# Substitutions in a minibinder against a Paenibacillus WXG100 protein

The target was the WXG100 family type VII secretion target from Paenibacillus.

Target sequence: MSRSIVVELVDLMNAEKEINDLMDMLEANKRHVRSIDESIGDWKGKSAEELRRKMDRFQNILGEWIADFKQQQIELVKYTYRMERADRGN

Starting minibinder sequence: MSSFSSSASVRARISALVTRIVRYSTPFADDLLSEDFLSEHDGENARTLEDFVGSLFELIEELDE

Structure prediction before any mutation:
């Protein structure tokens, strides 16, 4: 195994961990948003309605960000596989 | 198709996504601190919202680093 390929594979493993950690943080935040949305369900007034709309939009956007990271994770797995095949000599 | 060509390109794409998250989340968190939301509700409800905004800023700080 070439030293250059070994370093690259280690970097890719670290990138995979970083993506997983970021997705975990976004999922936790999404659960927290949902909890707040439930907590404010009985708040009254125009400002409460606006807050609920803002929280709903944020929850949707969090879902989109998680999907974007999931797509990057898929691409990372593909690239790592190609690097491992190259290390084995094709 | 969209694929990586190096570990540096992986990090660049991750950084670009993180940057977009931070840029959206910062004004959103600031907006939630508006006096209108906090002043309309009692201290426990206001504290619940403040705790959430605090956790948003913690998320933003972790993402920004």
């Amino acid at each position: 195994m070439s030293r250059s390929i070994v370093v690259e594979l280690v970097d890719l493993m670290n990138a995979e961990k970083e993506i997983n950690d970021l997705m975990d943080m976004l999922e936790a935040n999404k659960r927290h948003v949902r909890s707040i949305d439930e907590s404010i369900g009985d708040w009254k007034g125009k400002s409460a309605e606006e807050l609920r709309r803002k929280m709903d939009r944020f929850q949707n956007i969090l879902g989109e960000w998680i999907a974007d990271f999931k797509q990057q994770q898929i691409e990372l797995v593909k690239y790592t596989y190609r690097m491992e095949r190259a290390d084995r000599g094709n | 198709m969209s694929s990586f060509s190096s570990s540096a390109s992986v990090r660049a794409r991750i950084s670009a996504l993180v940057t977009r998250i931070v840029r959206y989340s910062t004004p959103f968190a600031d907006d939630l601190l508006s006096e209108d939301f906090l002043s309309e509700h009692d201290g426990e409800n206001a504290r619940t919202l403040e705790d959430f905004v605090g956790s948003l800023f913690e998320l933003i700080e972790e993402l920004d680093e």

All structures and outcomes here were computed, not measured, and real binding may differ.

## Candidate 1: N45->Q and L63->F

The predicted effect of N45->Q and L63->F on affinity was beneficial. Both sat in the binder's helix 3. Q45 lay against target W43, as the asparagine had. L63 had reached only target L22, whereas the phenylalanine also covered M25 and L26, although binder V18 lost its packing against L22. Fuller burial of that hydrophobic patch seemed the likely explanation, but neither substitution was tested alone. Both were carried forward in the incumbent, the best design so far.

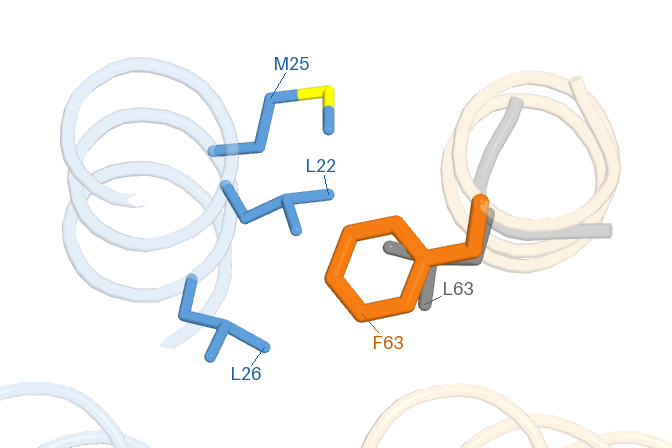
L63->F beside target L22, M25 and L26, with the old side chain in gray, the new one in orange and the target's residues in blue. Each close-up shows one of several predicted models, with close polar atoms joined by dashes; the discussion ignores those that don't recur across predictions.

## Candidate 2: S2->H and I14->R

With S2->H and I14->R, predicted binding deteriorated relative to the incumbent. In the binder's N-terminal loop, S2 had only grazed target E75, and the histidine found no steady partner. In helix 1, I14 had rested against target I19, while the arginine leaned on L22 instead. Putting a charge into an aliphatic contact was plausibly the costlier change, though the pairing left that unproven.

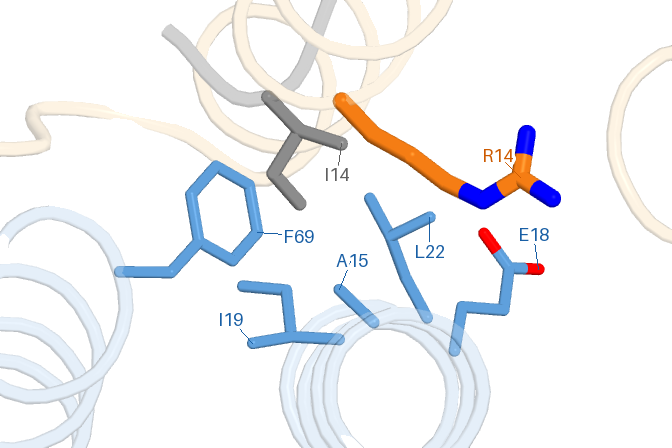
I14->R among target A15, E18, I19, L22 and F69.

## Candidate 3: S5->Y and I21->L

With S5->Y and I21->L installed, the design was predicted to be a far inferior binder. The model could not place it confidently, so only the old contacts were informative. The backbone of loop residue S5 had hydrogen-bonded to target Y79, and I21, in helix 1, had nestled among target L26, W65 and F69. A bulky tyrosine may have disturbed the loop, or leucine's different branching may have fitted that cluster poorly.

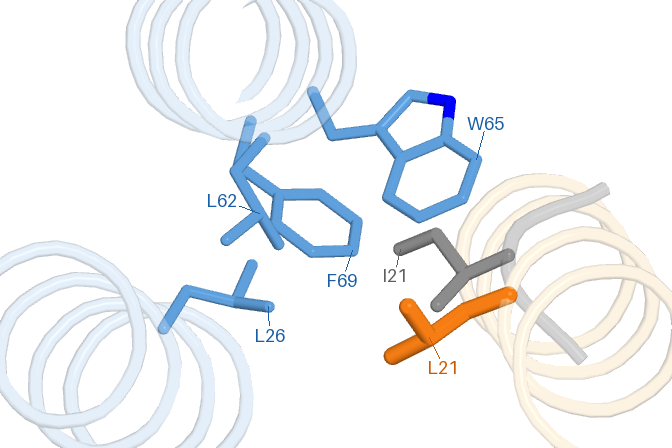
I21->L with target L26, L62, W65 and F69.

## Candidate 4: R20->S

Under R20->S, the modelled interface became weaker. In the incumbent, R20 reached from helix 1 to form a salt bridge with target D68. Serine, short and neutral, merely brushed target W65. With nothing else substituted, the missing charge pair was the natural explanation.

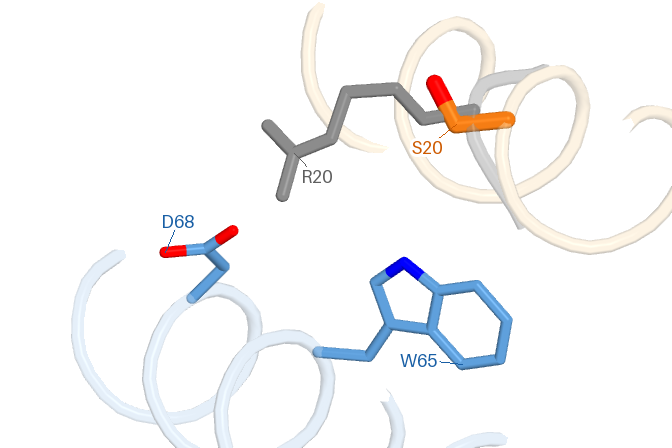
R20->S near target W65 and D68.

## Candidate 5: L49->M

Following L49->M, computed affinity decreased against the incumbent. The helix 3 leucine had touched target W43 and L51, but methionine went to I36 instead. Nearby, binder E35 gained a salt bridge to target K54 and binder F37 reached W43, while binder E40 left target S47. Those gains evidently did not compensate, which suggested that a compact, branched side chain filled this site better than a flexible one.

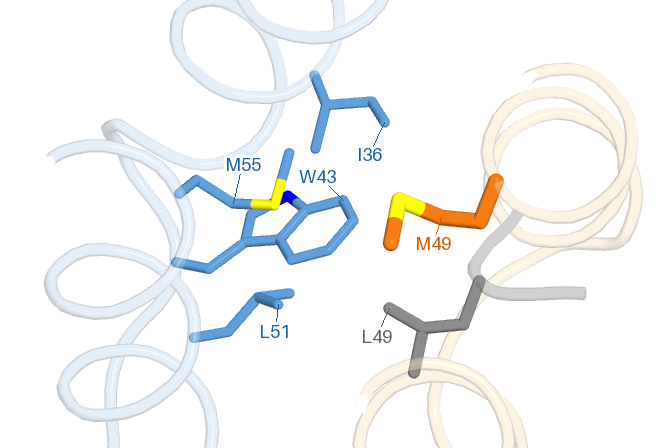
L49->M among target I36, W43, L51 and M55.

## Candidate 6: F28->N

The expected effect of F28->N on affinity was severely detrimental. From helix 1, F28 had lain against target K54 and F58, where a phenyl ring could cover both the lysine's aliphatic stem and a neighbouring aromatic. The variant gave no reliable binding pose. Asparagine, smaller and costly to desolvate, probably removed a hydrophobic anchor.

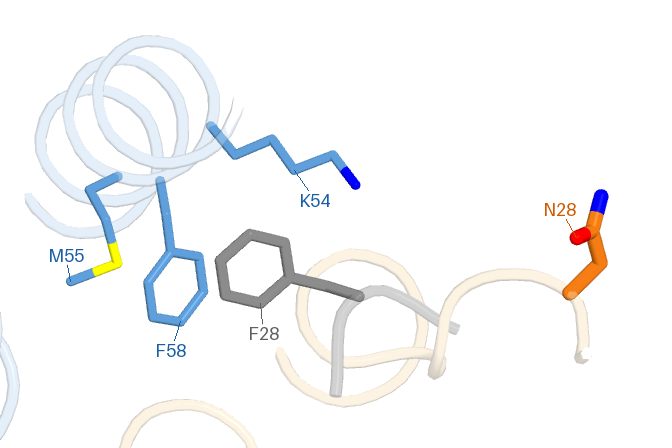
F28->N with target K54, M55 and F58, the variant laid onto the earlier design's pose.

## Candidate 7: S3->W and L56->Y

For S3->W with L56->Y, modelled binding deteriorated sharply relative to the incumbent. Loop residue S3 had skimmed target E75, and tryptophan settled against both Q72 and E75. In helix 3, Y56 kept the leucine's contact with target F58 and added N29.

Elsewhere, binder F28, T48 and I60 picked up target M55, I36 and M25, respectively. However, binder S55 lost its hydrogen bond to target H32, and binder L17 and E62 parted from target D68 and M25. Either larger ring may have shifted the helices out of their preferred fit, but the contacts did not explain so large a drop.

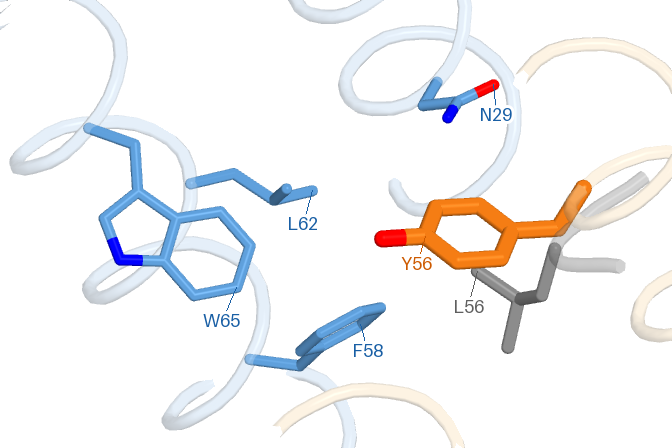
L56->Y beside target N29, F58, L62 and W65.

## Candidate 8: F37->L

With F37->L in place, the design was expected to be an inferior binder. In the incumbent, this helix 2 phenylalanine spanned target S47 and L51, whereas leucine retained only S47. Hydrophobicity alone was apparently insufficient without the ring's reach.

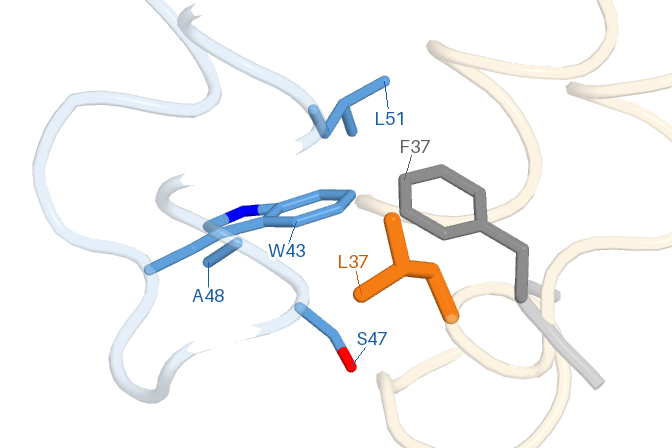
F37->L with target W43, S47, A48 and L51, the old binder laid onto the new pose.

## Candidate 9: F37->Q

Under F37->Q, the predicted interface became much weaker. No trustworthy complex emerged to show what replaced the ring's contacts with target S47 and L51. Taken with the leucine result, this suggested that shrinking the side chain carried a cost, and that making it polar carried a larger one.

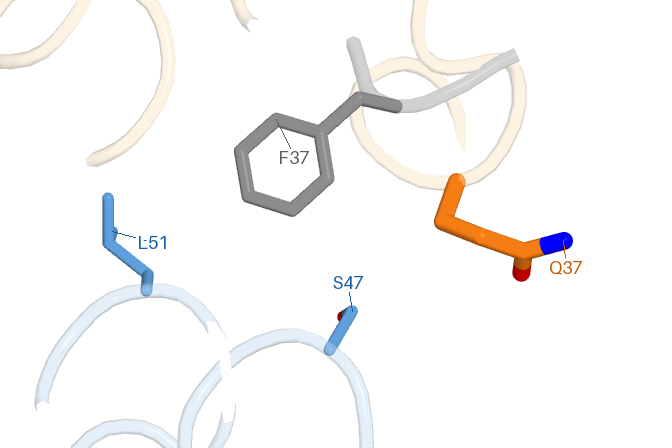
F37->Q with target S47 and L51, the variant laid onto the earlier design's pose.

## Candidate 10: L17->A and H41->N

After L17->A and H41->N, predicted affinity fell below the incumbent's. L17, in helix 1, had contacted target D68 and F69, and alanine kept only F69. H41, in the loop after helix 2, had contacted target W43 and S47, and asparagine kept only W43. The bridge from binder R20 to target D68 also disappeared, as did the contacts of binder R13 and E40 with target Q72 and S47. Both sites seemed to loosen around the smaller side chains, so the loss could not be assigned to either alone.

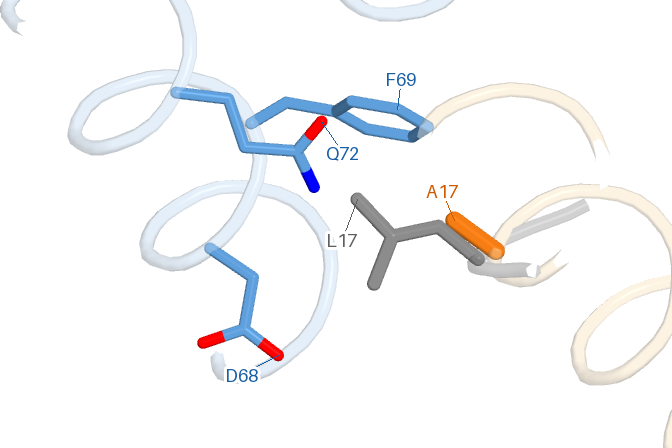
L17->A beside target D68, F69 and Q72.

## Candidate 11: F37->L and E62->D

The computed effect of F37->L with E62->D was detrimental to affinity. L37 touched target W43 and S47 but again missed L51. In helix 3, E62 had leaned on target M25, while the shorter aspartate held no lasting contact. Binder L17 and R20 also let go of target D68, and binder E40 of target S47. Since F37->L had been unfavorable alone, the aspartate's share remained uncertain.

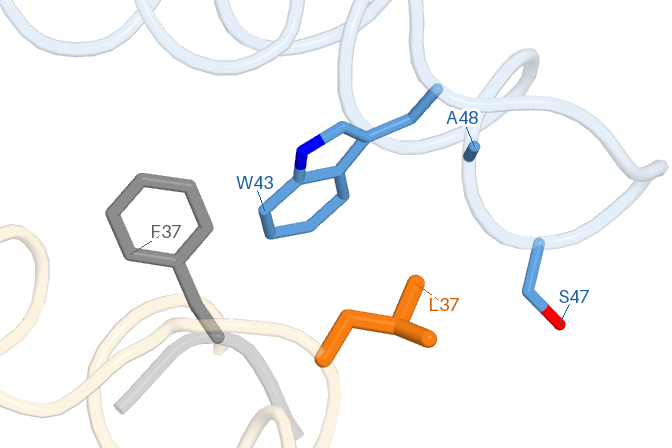
F37->L with target W43, S47 and A48, the old binder laid onto the new pose.

## Candidate 12: L17->W

With L17->W, predicted binding deteriorated greatly relative to the incumbent. Leucine had fitted against target D68 and F69, but the tryptophan variant could not be positioned with any confidence. The indole was presumably too large for the space between the helices. Alanine had also fared poorly here, albeit alongside another substitution, so a medium-sized side chain looked the best fit.

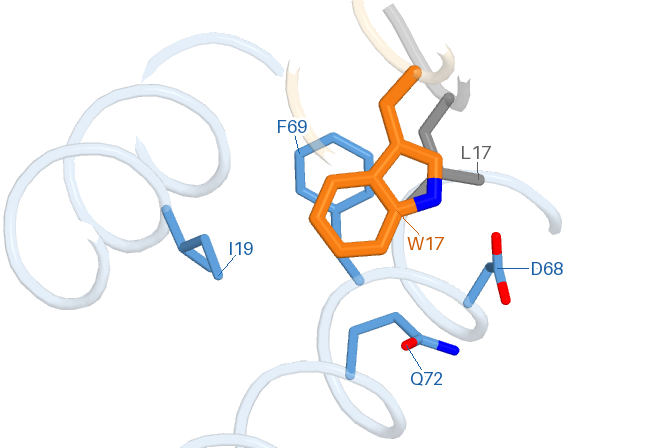
L17->W among target I19, D68, F69 and Q72.

## Candidate 13: V18->R

With V18->R installed, the design was predicted to be a far superior binder. The helix 1 valine had made only glancing contact with target L22. Arginine lay against L22 and formed a salt bridge with target E18. Its two parts seemed well matched to this spot, the aliphatic stem covering the leucine and the charged tip meeting the carboxylate. That apparently outweighed the contacts that binder F37 and L59 lost with target S47 and M25. This candidate became the incumbent.

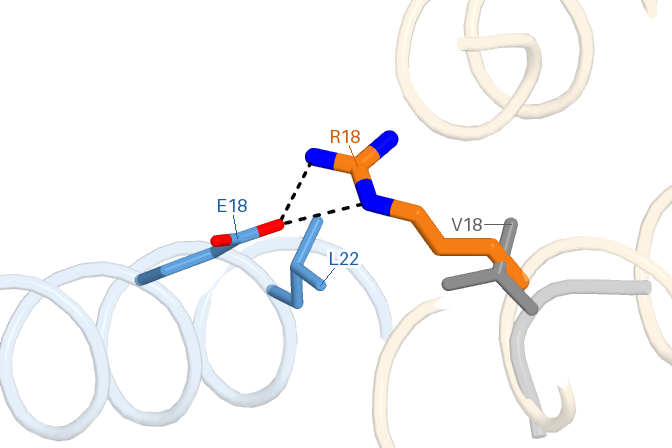
V18->R beside target E18 and L22.

## Candidate 14: F52->Q

Under F52->Q, the interface was expected to weaken. From helix 3, F52 had sat among target V33, M55 and F58. Glutamine gave these up, hydrogen-bonding to target H32 through both backbone and side chain and touching I36. Binder L56 also gained target H32, while binder F63 lost target F69. The new polar bonds probably could not repay the cost of vacating a hydrophobic pocket.

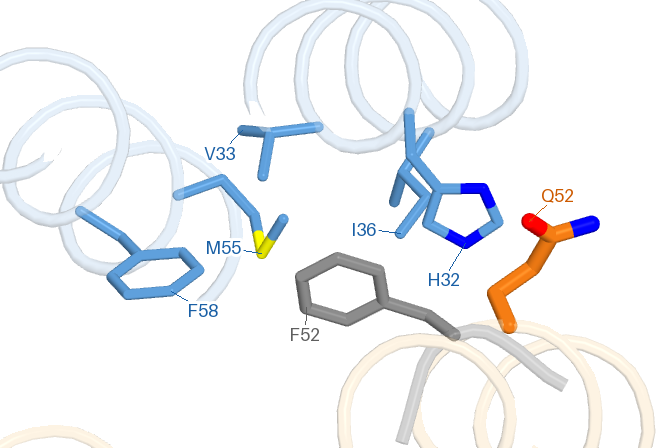
F52->Q among target H32, V33, I36, M55 and F58.

## Candidate 15: S2->I

Following S2->I, computed affinity was maintained at about the incumbent's level. Isoleucine rested against target E75, which serine had only grazed. A nonpolar contact between a probably mobile terminus and a charged residue seemed to be worth little, and the substitution was not kept.

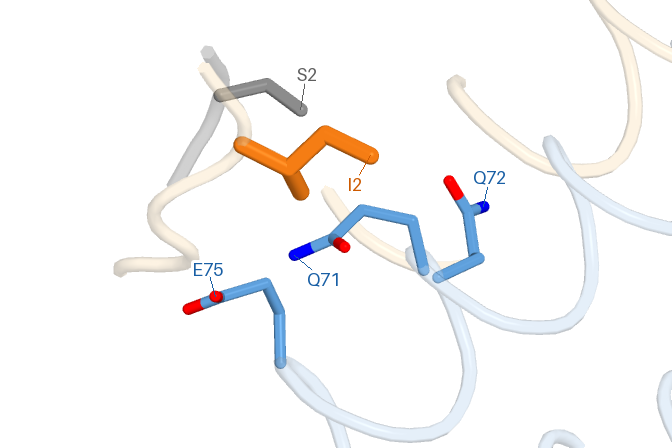
S2->I near target Q71, Q72 and E75.

## Candidate 16: H41->F

The predicted effect of H41->F on affinity was beneficial. In the incumbent, this loop histidine touched only target S47, whereas phenylalanine engaged W43, S47, A48 and L51. A nonpolar ring presumably suited that largely hydrophobic corner better than imidazole. Further away, binder F52 and L59 gained target H32 and M25, and binder S7 lost its hydrogen bond to target D11. The substitution was carried forward into the incumbent.

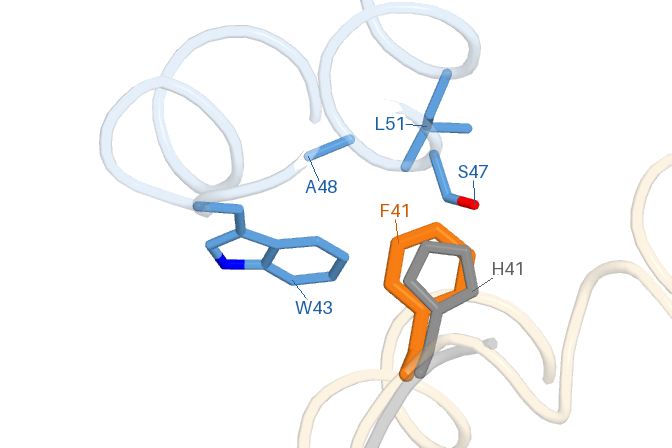
H41->F among target W43, S47, A48 and L51.

## Candidate 17: S2->R

With S2->R, modelled binding persisted essentially unchanged. Although arginine could in principle have paired with target E75, it only brushed that residue, as serine had. Position 2 again appeared peripheral, and the incumbent stood.

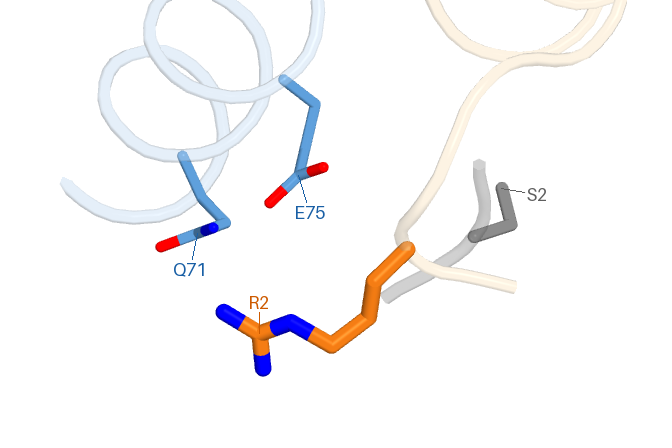
S2->R near target Q71 and E75.

## The final design and what the target favored

The best design combined V18->R, H41->F, N45->Q and L63->F. It was predicted to bind far better than the starting design, and its interface was modelled with confidence.

Final sequence: MSSFSSSASVRARISALRTRIVRYSTPFADDLLSEDFLSEFDGEQARTLEDFVGSLFELIEEFDE

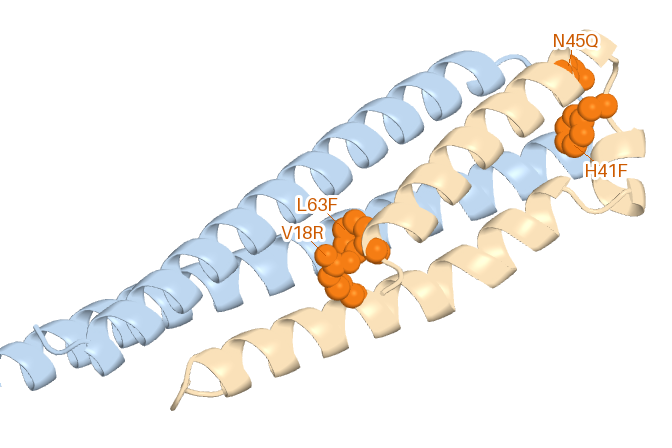
The whole final complex, with the target in pale blue, the binder in pale orange and the side chains that differ from the start as orange spheres.

The predictions favored a binder with a closely fitted hydrophobic face. On helix 1, I14, L17, I21, Y24 and F28 covered a surface that included target I19, F69, W65 and F58. Phenylalanines at binder positions 37 and 41, with leucine at 49, suited the region around target W43 and L51. Binder F52 filled the pocket by target V33, M55 and F58, and F63, introduced together with Q45, covered target L22, L26 and F69.

Alongside that face, the predictions favored long basic side chains opposite target acids, with binder R18 meeting target E18 and binder R20 meeting target D68. Binder position 2 accepted isoleucine or arginine without benefit.

They disfavored polar replacements for binder F28, F37 and F52, shorter side chains at 20 and 37, methionine at 49 and tryptophan at 17. Arginine at 14, leucine at 21 and tyrosine at 56 were also suspect, though seen only in paired substitutions. Overall, the predictions rewarded extra contact where the side chain matched both the chemistry of its target neighbours and the room they left.